Side-chain substitutions in a minibinder directed at bacterial 30S ribosomal protein S23

The starting design was a 68-residue minibinder that laid two helices across a largely helical face of its target, the bacterial 30S ribosomal protein S23. All structures and binding effects described here came from prediction, and none was measured.

Target sequence: MYTDFTQMPVWKKGMDIAVDVFFISNSLPRKEDYALTSQIRRSAESISANISEGFGRAETKDKTMFYKFSRGYETKNHLIYGNLVRYFELEKTQIIIAQIERLIHELNKIIKTLESNLPPTSHP

Starting binder sequence: MKEVIKILYEAYDAMWDIGDEALEAYNNGKIDEEEARKRIYKYYYILVLIELAIMKAIRELKKEEEKE

The predicted pose of the binder on its target:
């Protein structure tokens, strides 16, 4: 099995998002250590993990499933919540969300290309 | 293979438990932000590799169970 996912721009973007989330969550109060802080960091890590898994899958349906999972919607939701409850600086949060939106856009292009490459014929 | 999966989950969780070391050093002024980000990136890369290994081990376990 080849594991060259580290060259993918979307994988690198996912890693950058995860590092940024790690830093923004540094400001969270200690009571969140096992709640929001843990949840947002794990969800951000899963972006690149799901891209890596999708890259390694042989079947197109499996690839698209993992690339869909990697779009970072859970991390975006945590950022929005943290902003609404005044845990995060709005401007820093919006910068990270913009990076997630760019990631979603690029992943959707990959998914669309993969789905367009499915075999055109499957007869009973 | 269940024992391998259990060990991998323990390693994954342990990495999260010690993943704050770089941030702690940054907050204490022992390293700058650039160095802290580099270390955090490495921790995340290790987490990704462990997670891939877990997913692979789960697939191998399912193959063994199908053999009955």
């Amino acid at each position: 099995m080849y594991t060259d996912f580290t060259q993918m721009p979307v994988w690198k973007k996912g890693m950058d998002i995860a590092v940024d989330v790690f830093f923004i969550s540094n400001s969270l109060p200690r009571k969140e250590d096992y709640a929001l802080t843990s949840q947002i960091r794990r969800s951000a890590e899963s972006i690149s993990a799901n891209i890596s898994e999708g890259f390694g899958r042989a079947e197109t349906k499996d690839k698209t499933m993992f690339y869909k999972f990697s779009r970072g919607y859970e991390t975006k939701n945590h950022l929005i919540y943290g902003n609404l409850v005044r845990y995060f600086e709005l401007e820093k949060t919006q910068i990270i969300i913009a990076q997630i939106e760019r990631l979603i856009h690029e992943l959707n292009k990959i998914i669309k290309t993969l789905e367009s490459n499915l075999p055109p014929t499957s007869h009973p | 293979m269940k024992e391998v999966i259990k060990i991998l989950y323990e390693a994954y969780d342990a990495m999260w438990d010690i993943g704050d070391e770089a941030l702690e050093a940054y907050n204490n002024g022992k390293i700058d932000e650039e160095e802290a980000r580099k270390r955090i990136y490495k921790y995340y890369y290790i987490l990704v590799l462990i997670e891939l290994a877990i997913m692979k081990a789960i697939r191998e376990l399912k193959k063994e169970e199908e053999k009955e």

The binder's first helix met the target's charged R41, R42 and E45 through Y12, D13, W16 and D20, then continued toward target F22, F23 and N26. The second helix covered the target's nonpolar W11, M15, V19, F22 and F23 with I40, Y41 and Y44, and ran past target A49 to a salt bridge between binder R59 and target E53. Each round altered the template, meaning the best design up to that point, and was judged against it.

1. The substitution Y44F removed the hydroxyl from a second-helix tyrosine that lay against target M15, A18, V19, F22 and E45. The modelled interface improved, and F44 entered the template. The phenylalanine kept the same neighbours, while binder Y43 gained contact with target F22. A plain ring probably suited this mostly nonpolar pocket because burying a hydroxyl is costly unless it finds a hydrogen-bond partner.

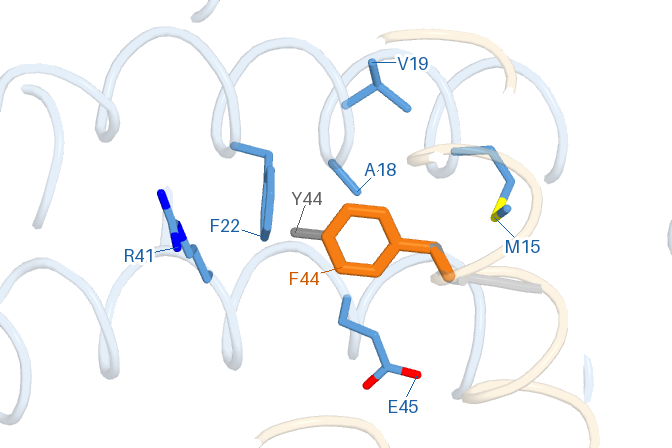
Y44F is shown with target M15, A18, V19, F22, R41 and E45, the old side chain in gray, the new one in orange and the target's residues in blue. In every panel, a dashed line is a polar contact in that particular model; the text follows the consensus of the predictions, so the two can differ.

2. A36L enlarged a second-helix alanine that touched target F23. Predicted affinity fell sharply, and the alanine stayed. Leucine still reached F23, but binder Y26 lost that ring, and the links from binder D20 to target R41 and from binder N27 to target N26 broke. All these losses lay on the first helix, suggesting that the added bulk pushed it out of position.

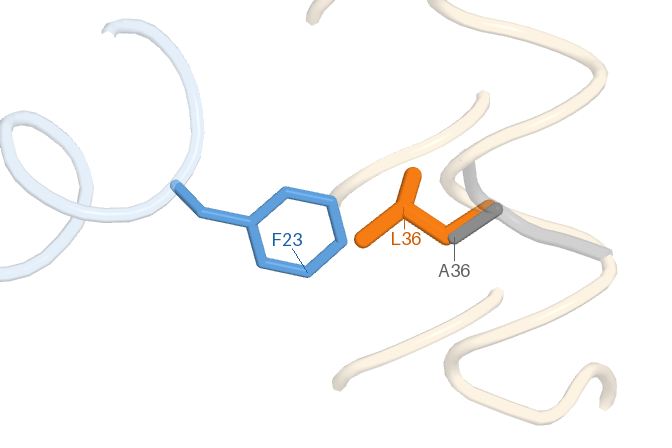
A36L is shown beside target F23.

3. Binder I40, resting on target V19, F22 and F23, was changed next by I40M. The modelled interface deteriorated, so the template kept isoleucine. Methionine met the same residues, and the contacts therefore offered no explanation. A flexible chain may have filled the space less snugly than a compact, branched one.

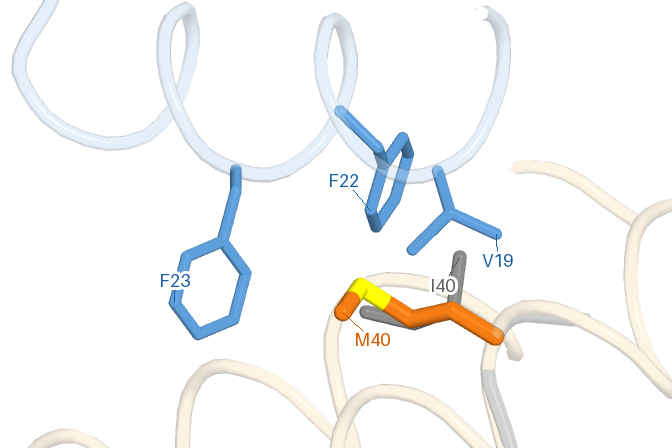
I40M is shown with target V19, F22 and F23.

4. Y41W/Y43M replaced two second-helix tyrosines, the first touching target W11, M15 and V19 and the second touching target F22. Together they were expected to enhance affinity greatly, and both were carried forward. Each new residue kept its predecessor's partners. Binder Y12 added packing against target E45 and binder W16 reached target F22, although binder Y45 withdrew from target F5 and T6. The larger indole may have covered its nonpolar patch more fully, and methionine may have adapted better to F22, but their contributions could not be separated.

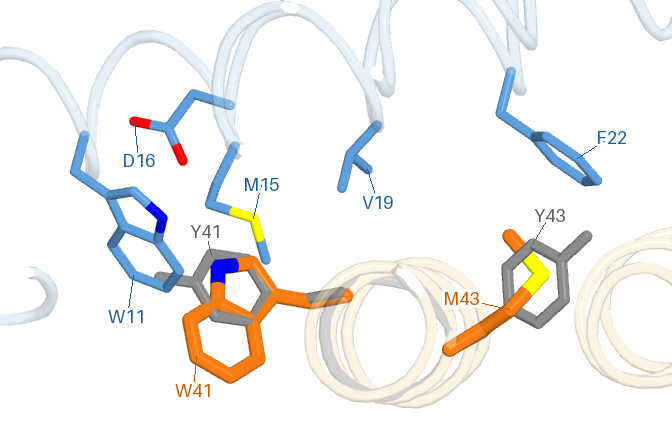
Y41W/Y43M is shown with target W11, M15, D16, V19 and F22.

5. L23F/I40M combined a change to the first-helix leucine touching target F22, F23 and N26 with the earlier change to the isoleucine over target V19, F22 and F23. The modelled interface held about level, and neither substitution was adopted. The new phenylalanine touched target F23 and N26 but not F22, M40 kept the isoleucine's partners, and binder N27 lost its hydrogen bond to target N26. Since I40M alone had been unfavorable, the ring may have offset it, though the template had also changed in the meantime.

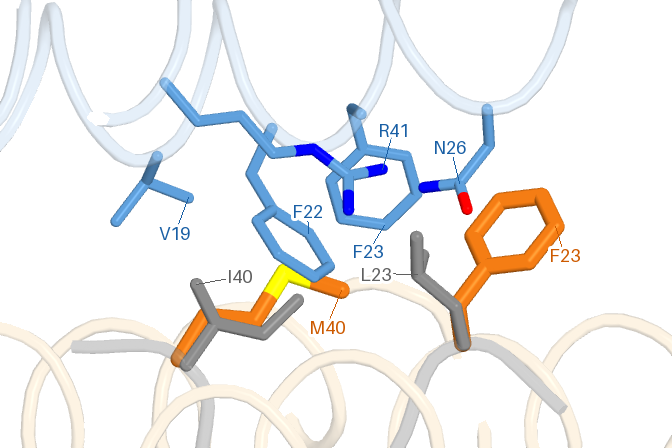
L23F/I40M is shown with target V19, F22, F23, N26 and R41.

6. L23M/E51H altered the same leucine, beside target F22, F23 and N26, along with a second-helix glutamate that touched target A49 and sat near the like charge of target E45. This round improved the modelled interface, and the pair joined the template. M23 preserved the leucine's contacts, whereas H51 hydrogen-bonded to E45 and nestled against target E45, S46 and A49. The hydrogen bond from binder N27 to target N26 was lost. Exchanging charge repulsion for a hydrogen bond was a plausible source of the gain, but neither substitution was tested alone.

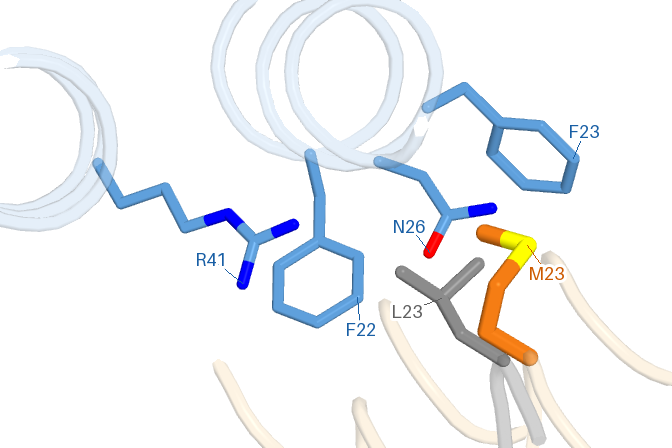
L23M is shown with target F22, F23, N26 and R41.

7. W16F shrank the first-helix aromatic residue that spanned target F22, R41, R42 and E45. Expected affinity was essentially unchanged, and tryptophan remained. The smaller ring retained only R41 and R42, while binder Y12 picked up contact with R42. A flat aromatic face against the arginines, a common favorable arrangement, may have been enough at this position.

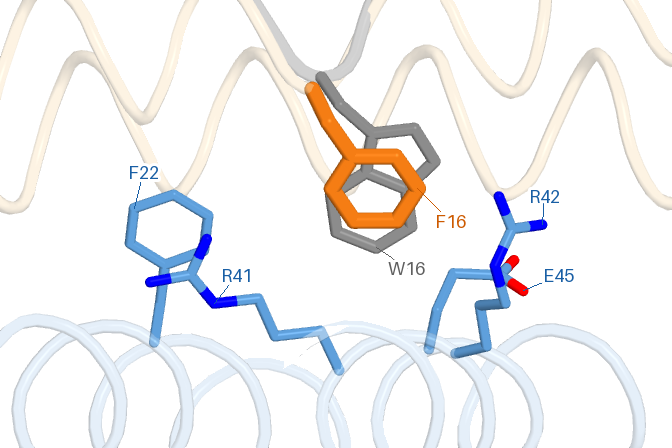
W16F is shown with target F22, R41, R42 and E45.

8. E33K/M55F changed residues toward opposite ends of the second helix, where the glutamate touched target F23 and the methionine by now touched only target E53. The pair made no clear difference to the modelled interface and was set aside. K33 stayed against F23, and F55 reached target F66 as well as E53. Both sites lay near the rim, where partial exposure to solvent may have softened the effect of a change.

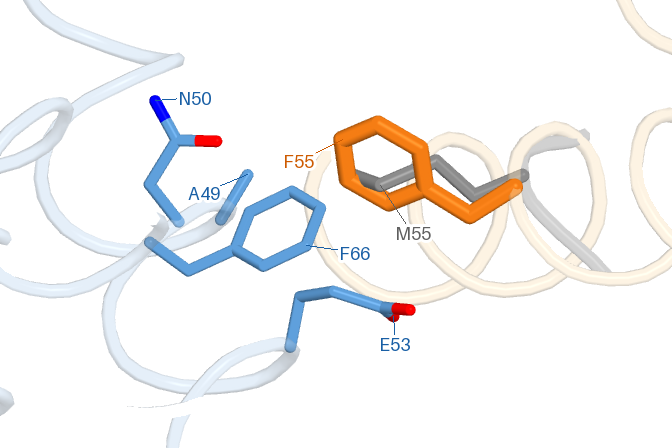
M55F is shown with target A49, N50, E53 and F66.

9. In G19Q/R37V, the first-helix glycine had only grazed target F22, while the second-helix arginine had lain along target V19 and F23 and formed a salt bridge with target D20. The modelled interface deteriorated severely, and both substitutions were dropped. Q19 touched F22 and hydrogen-bonded to target R41, but V37 retained only F23. Binder D20 also lost its salt bridge to target R41, binder W16 left target F22, and binder E33 left target F23. Crowding by the glutamine, loss of the arginine's reach and charge, or both could have been responsible.

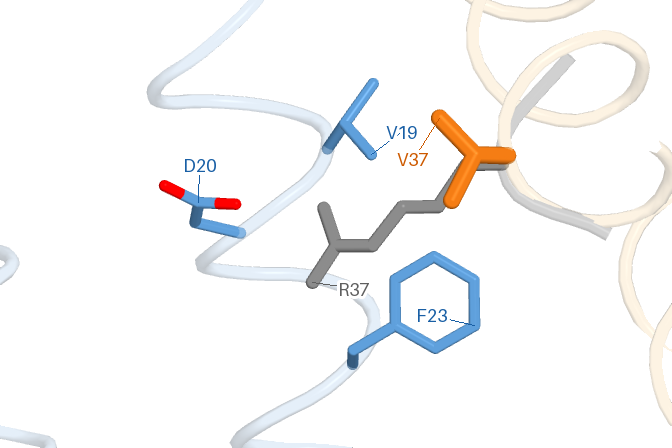
R37V is shown with target V19, D20 and F23.

10. N27E placed an acid at the end of the first helix, where asparagine now merely brushed target N26. Predicted affinity hardly moved, leaving the template as it was. Glutamate formed a hydrogen bond to N26, while binder W16 slipped away from target E45. A bond at so peripheral a site probably gained little over the bonds both groups could make with water.

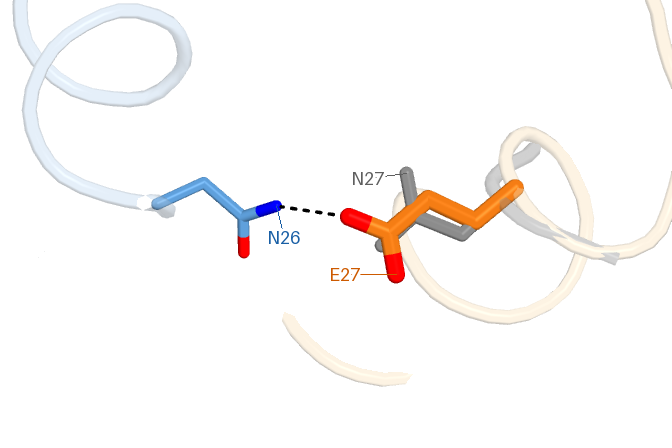
N27E is shown beside target N26.

11. E33K was then tried alone, reversing the charge of the binder residue alongside target F23. The modelled interface neither improved nor deteriorated appreciably, and E33 was retained. Lysine maintained the contact with F23, and binder W16 again lost target E45. The ring apparently met the hydrocarbon stem that glutamate and lysine share, with the terminal charge mattering little.

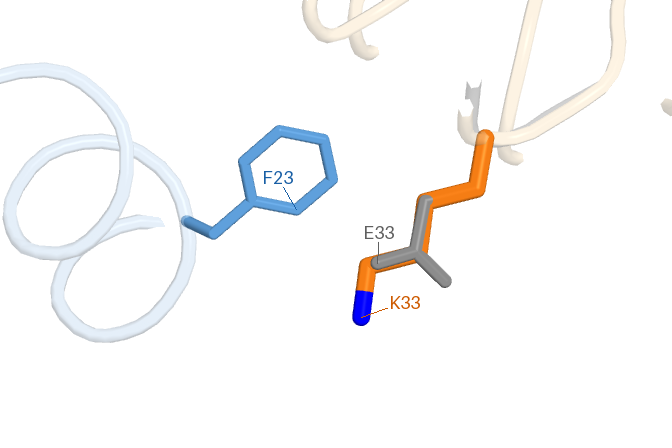
E33K is shown beside target F23.

12. W16K put lysine in place of the tryptophan covering target F22, R41, R42 and E45. A large reduction in affinity was predicted, and the substitution was discarded. Lysine found no lasting partner on the target, and binder H51 lost both its hydrogen bond and its packing with target E45. New contacts from binder N27, Y45 and V48 to target N26, T6 and F5, respectively, did not compensate. Given that phenylalanine had been tolerated, the likely causes were the missing ring and a positive charge facing the target's arginines.

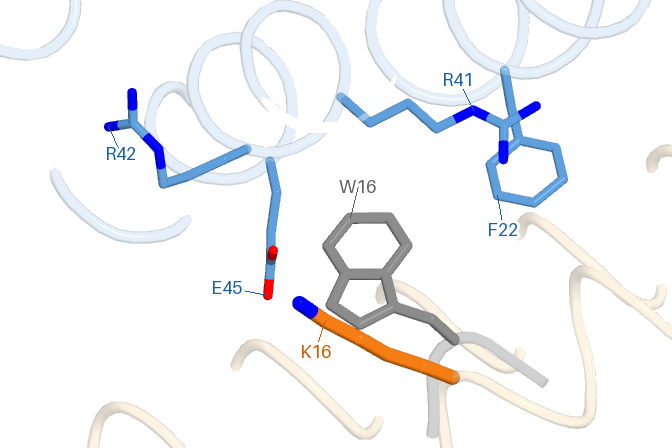
W16K is shown with target F22, R41, R42 and E45.

13. N27L/L47F replaced the asparagine at the fringe of target N26 and a second-helix leucine adjoining target E45. The combination was expected to reduce affinity and was not kept. L27 scarcely reached N26, and F47 remained against E45. Binder W16 lost E45, and binder V48 traded target A49 for target F5. The bulkier ring may have disturbed the packing around E45, although a cost from leucine at the polar rim could not be excluded.

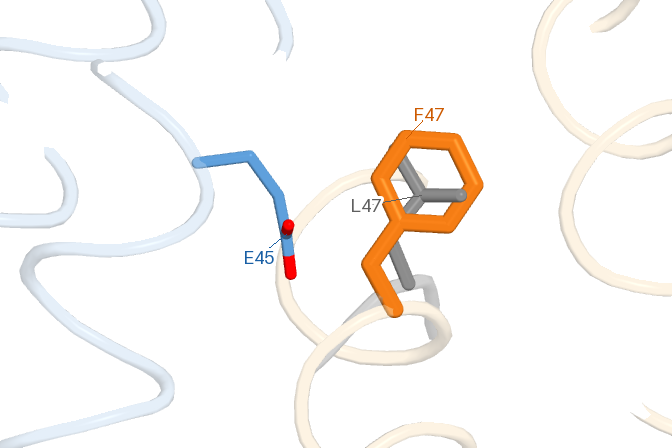
L47F is shown beside target E45.

14. Y12Q/R37E changed the first-helix tyrosine that touched and hydrogen-bonded to target E45, together with the arginine that covered target V19 and F23 and paired with target D20. Here the modelled interface deteriorated, and the template stood. Q12 made only a glancing contact with target R42, and E37 kept V19 and F23 but lacked the salt bridge. Binder H51 also disengaged from E45, while binder N27 and V48 gained target N26 and F5, respectively. Both the weakened hold on E45 and an acid near target D20 may have contributed. As in round 9, removing R37 accompanied a poorer prediction, but its effect was not isolated.

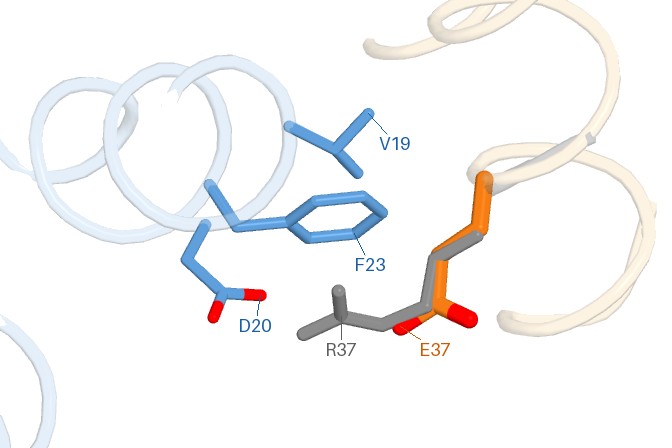
R37E is shown with target V19, D20 and F23.

15. M55F, this time by itself, replaced the binder methionine next to target E53. Affinity was expected to stay about the same, so methionine was kept. The ring again touched both E53 and target F66, suggesting that this extra contact at the rim added little. With round 11, this indicated that the neutral result of round 8 had not concealed opposing effects.

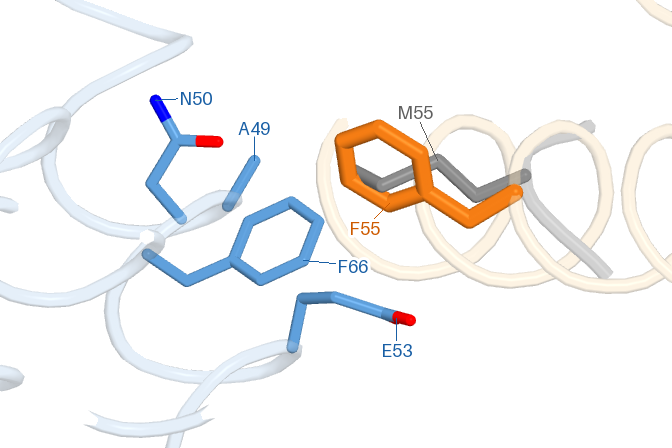
M55F is shown with target A49, N50, E53 and F66.

16. E66A shortened a glutamate near the binder's C-terminus that had no persistent contact with the target. The modelled interface was effectively unaltered, and the substitution was not taken up. Alanine likewise touched nothing on the target, as would be expected outside the binding surface.

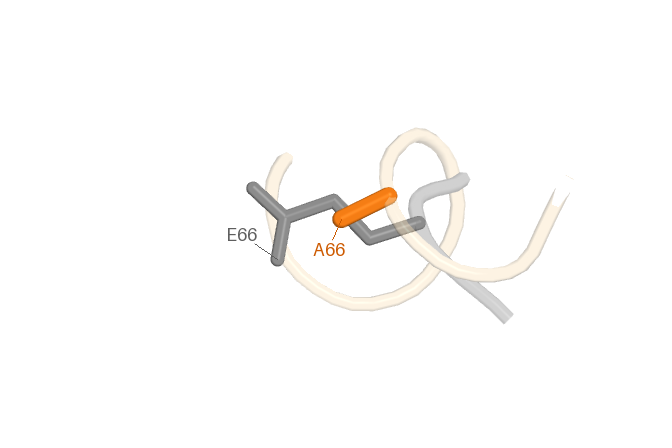
E66A is shown with no target residue close enough to be drawn.

The best design overall was the template established in round 6, carrying L23M/Y41W/Y43M/Y44F/E51H. Its interface was predicted with confidence and was greatly improved over that of the starting model.

Final binder sequence: MKEVIKILYEAYDAMWDIGDEAMEAYNNGKIDEEEARKRIWKMFYILVLIHLAIMKAIRELKKEEEKE

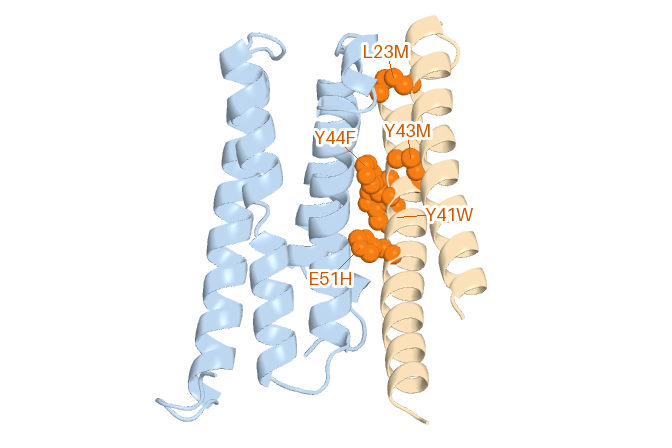
The whole final complex is shown with the target in pale blue, the binder in pale orange and the side chains that differ from the start as orange spheres.

The predictions favored a binder that covered the target's W11, M15, A18, V19, F22 and F23 with well-fitted nonpolar side chains. Phenylalanine was preferred to tyrosine at binder position 44 and isoleucine to methionine at 40, while W41, M43 and M23 were supported as members of paired substitutions. Against target R41 and R42, the models favored an aromatic ring at binder position 16, flanked by the acidic D13 and D20. The best model engaged target E45 through hydrogen bonds from binder Y12 and H51, and met target D20 and E53 with binder R37 and R59, respectively.

The predictions argued against leucine in place of binder A36 and lysine at 16. Less certainly, because the evidence came from pairs, they disfavored an acid at 51, the loss of Y12 or R37, and added bulk at 19 or 47. Binder positions 33, 55 and 66 tolerated the changes tried, as did 27 with glutamate, and extra contacts at the rim brought no predicted advantage.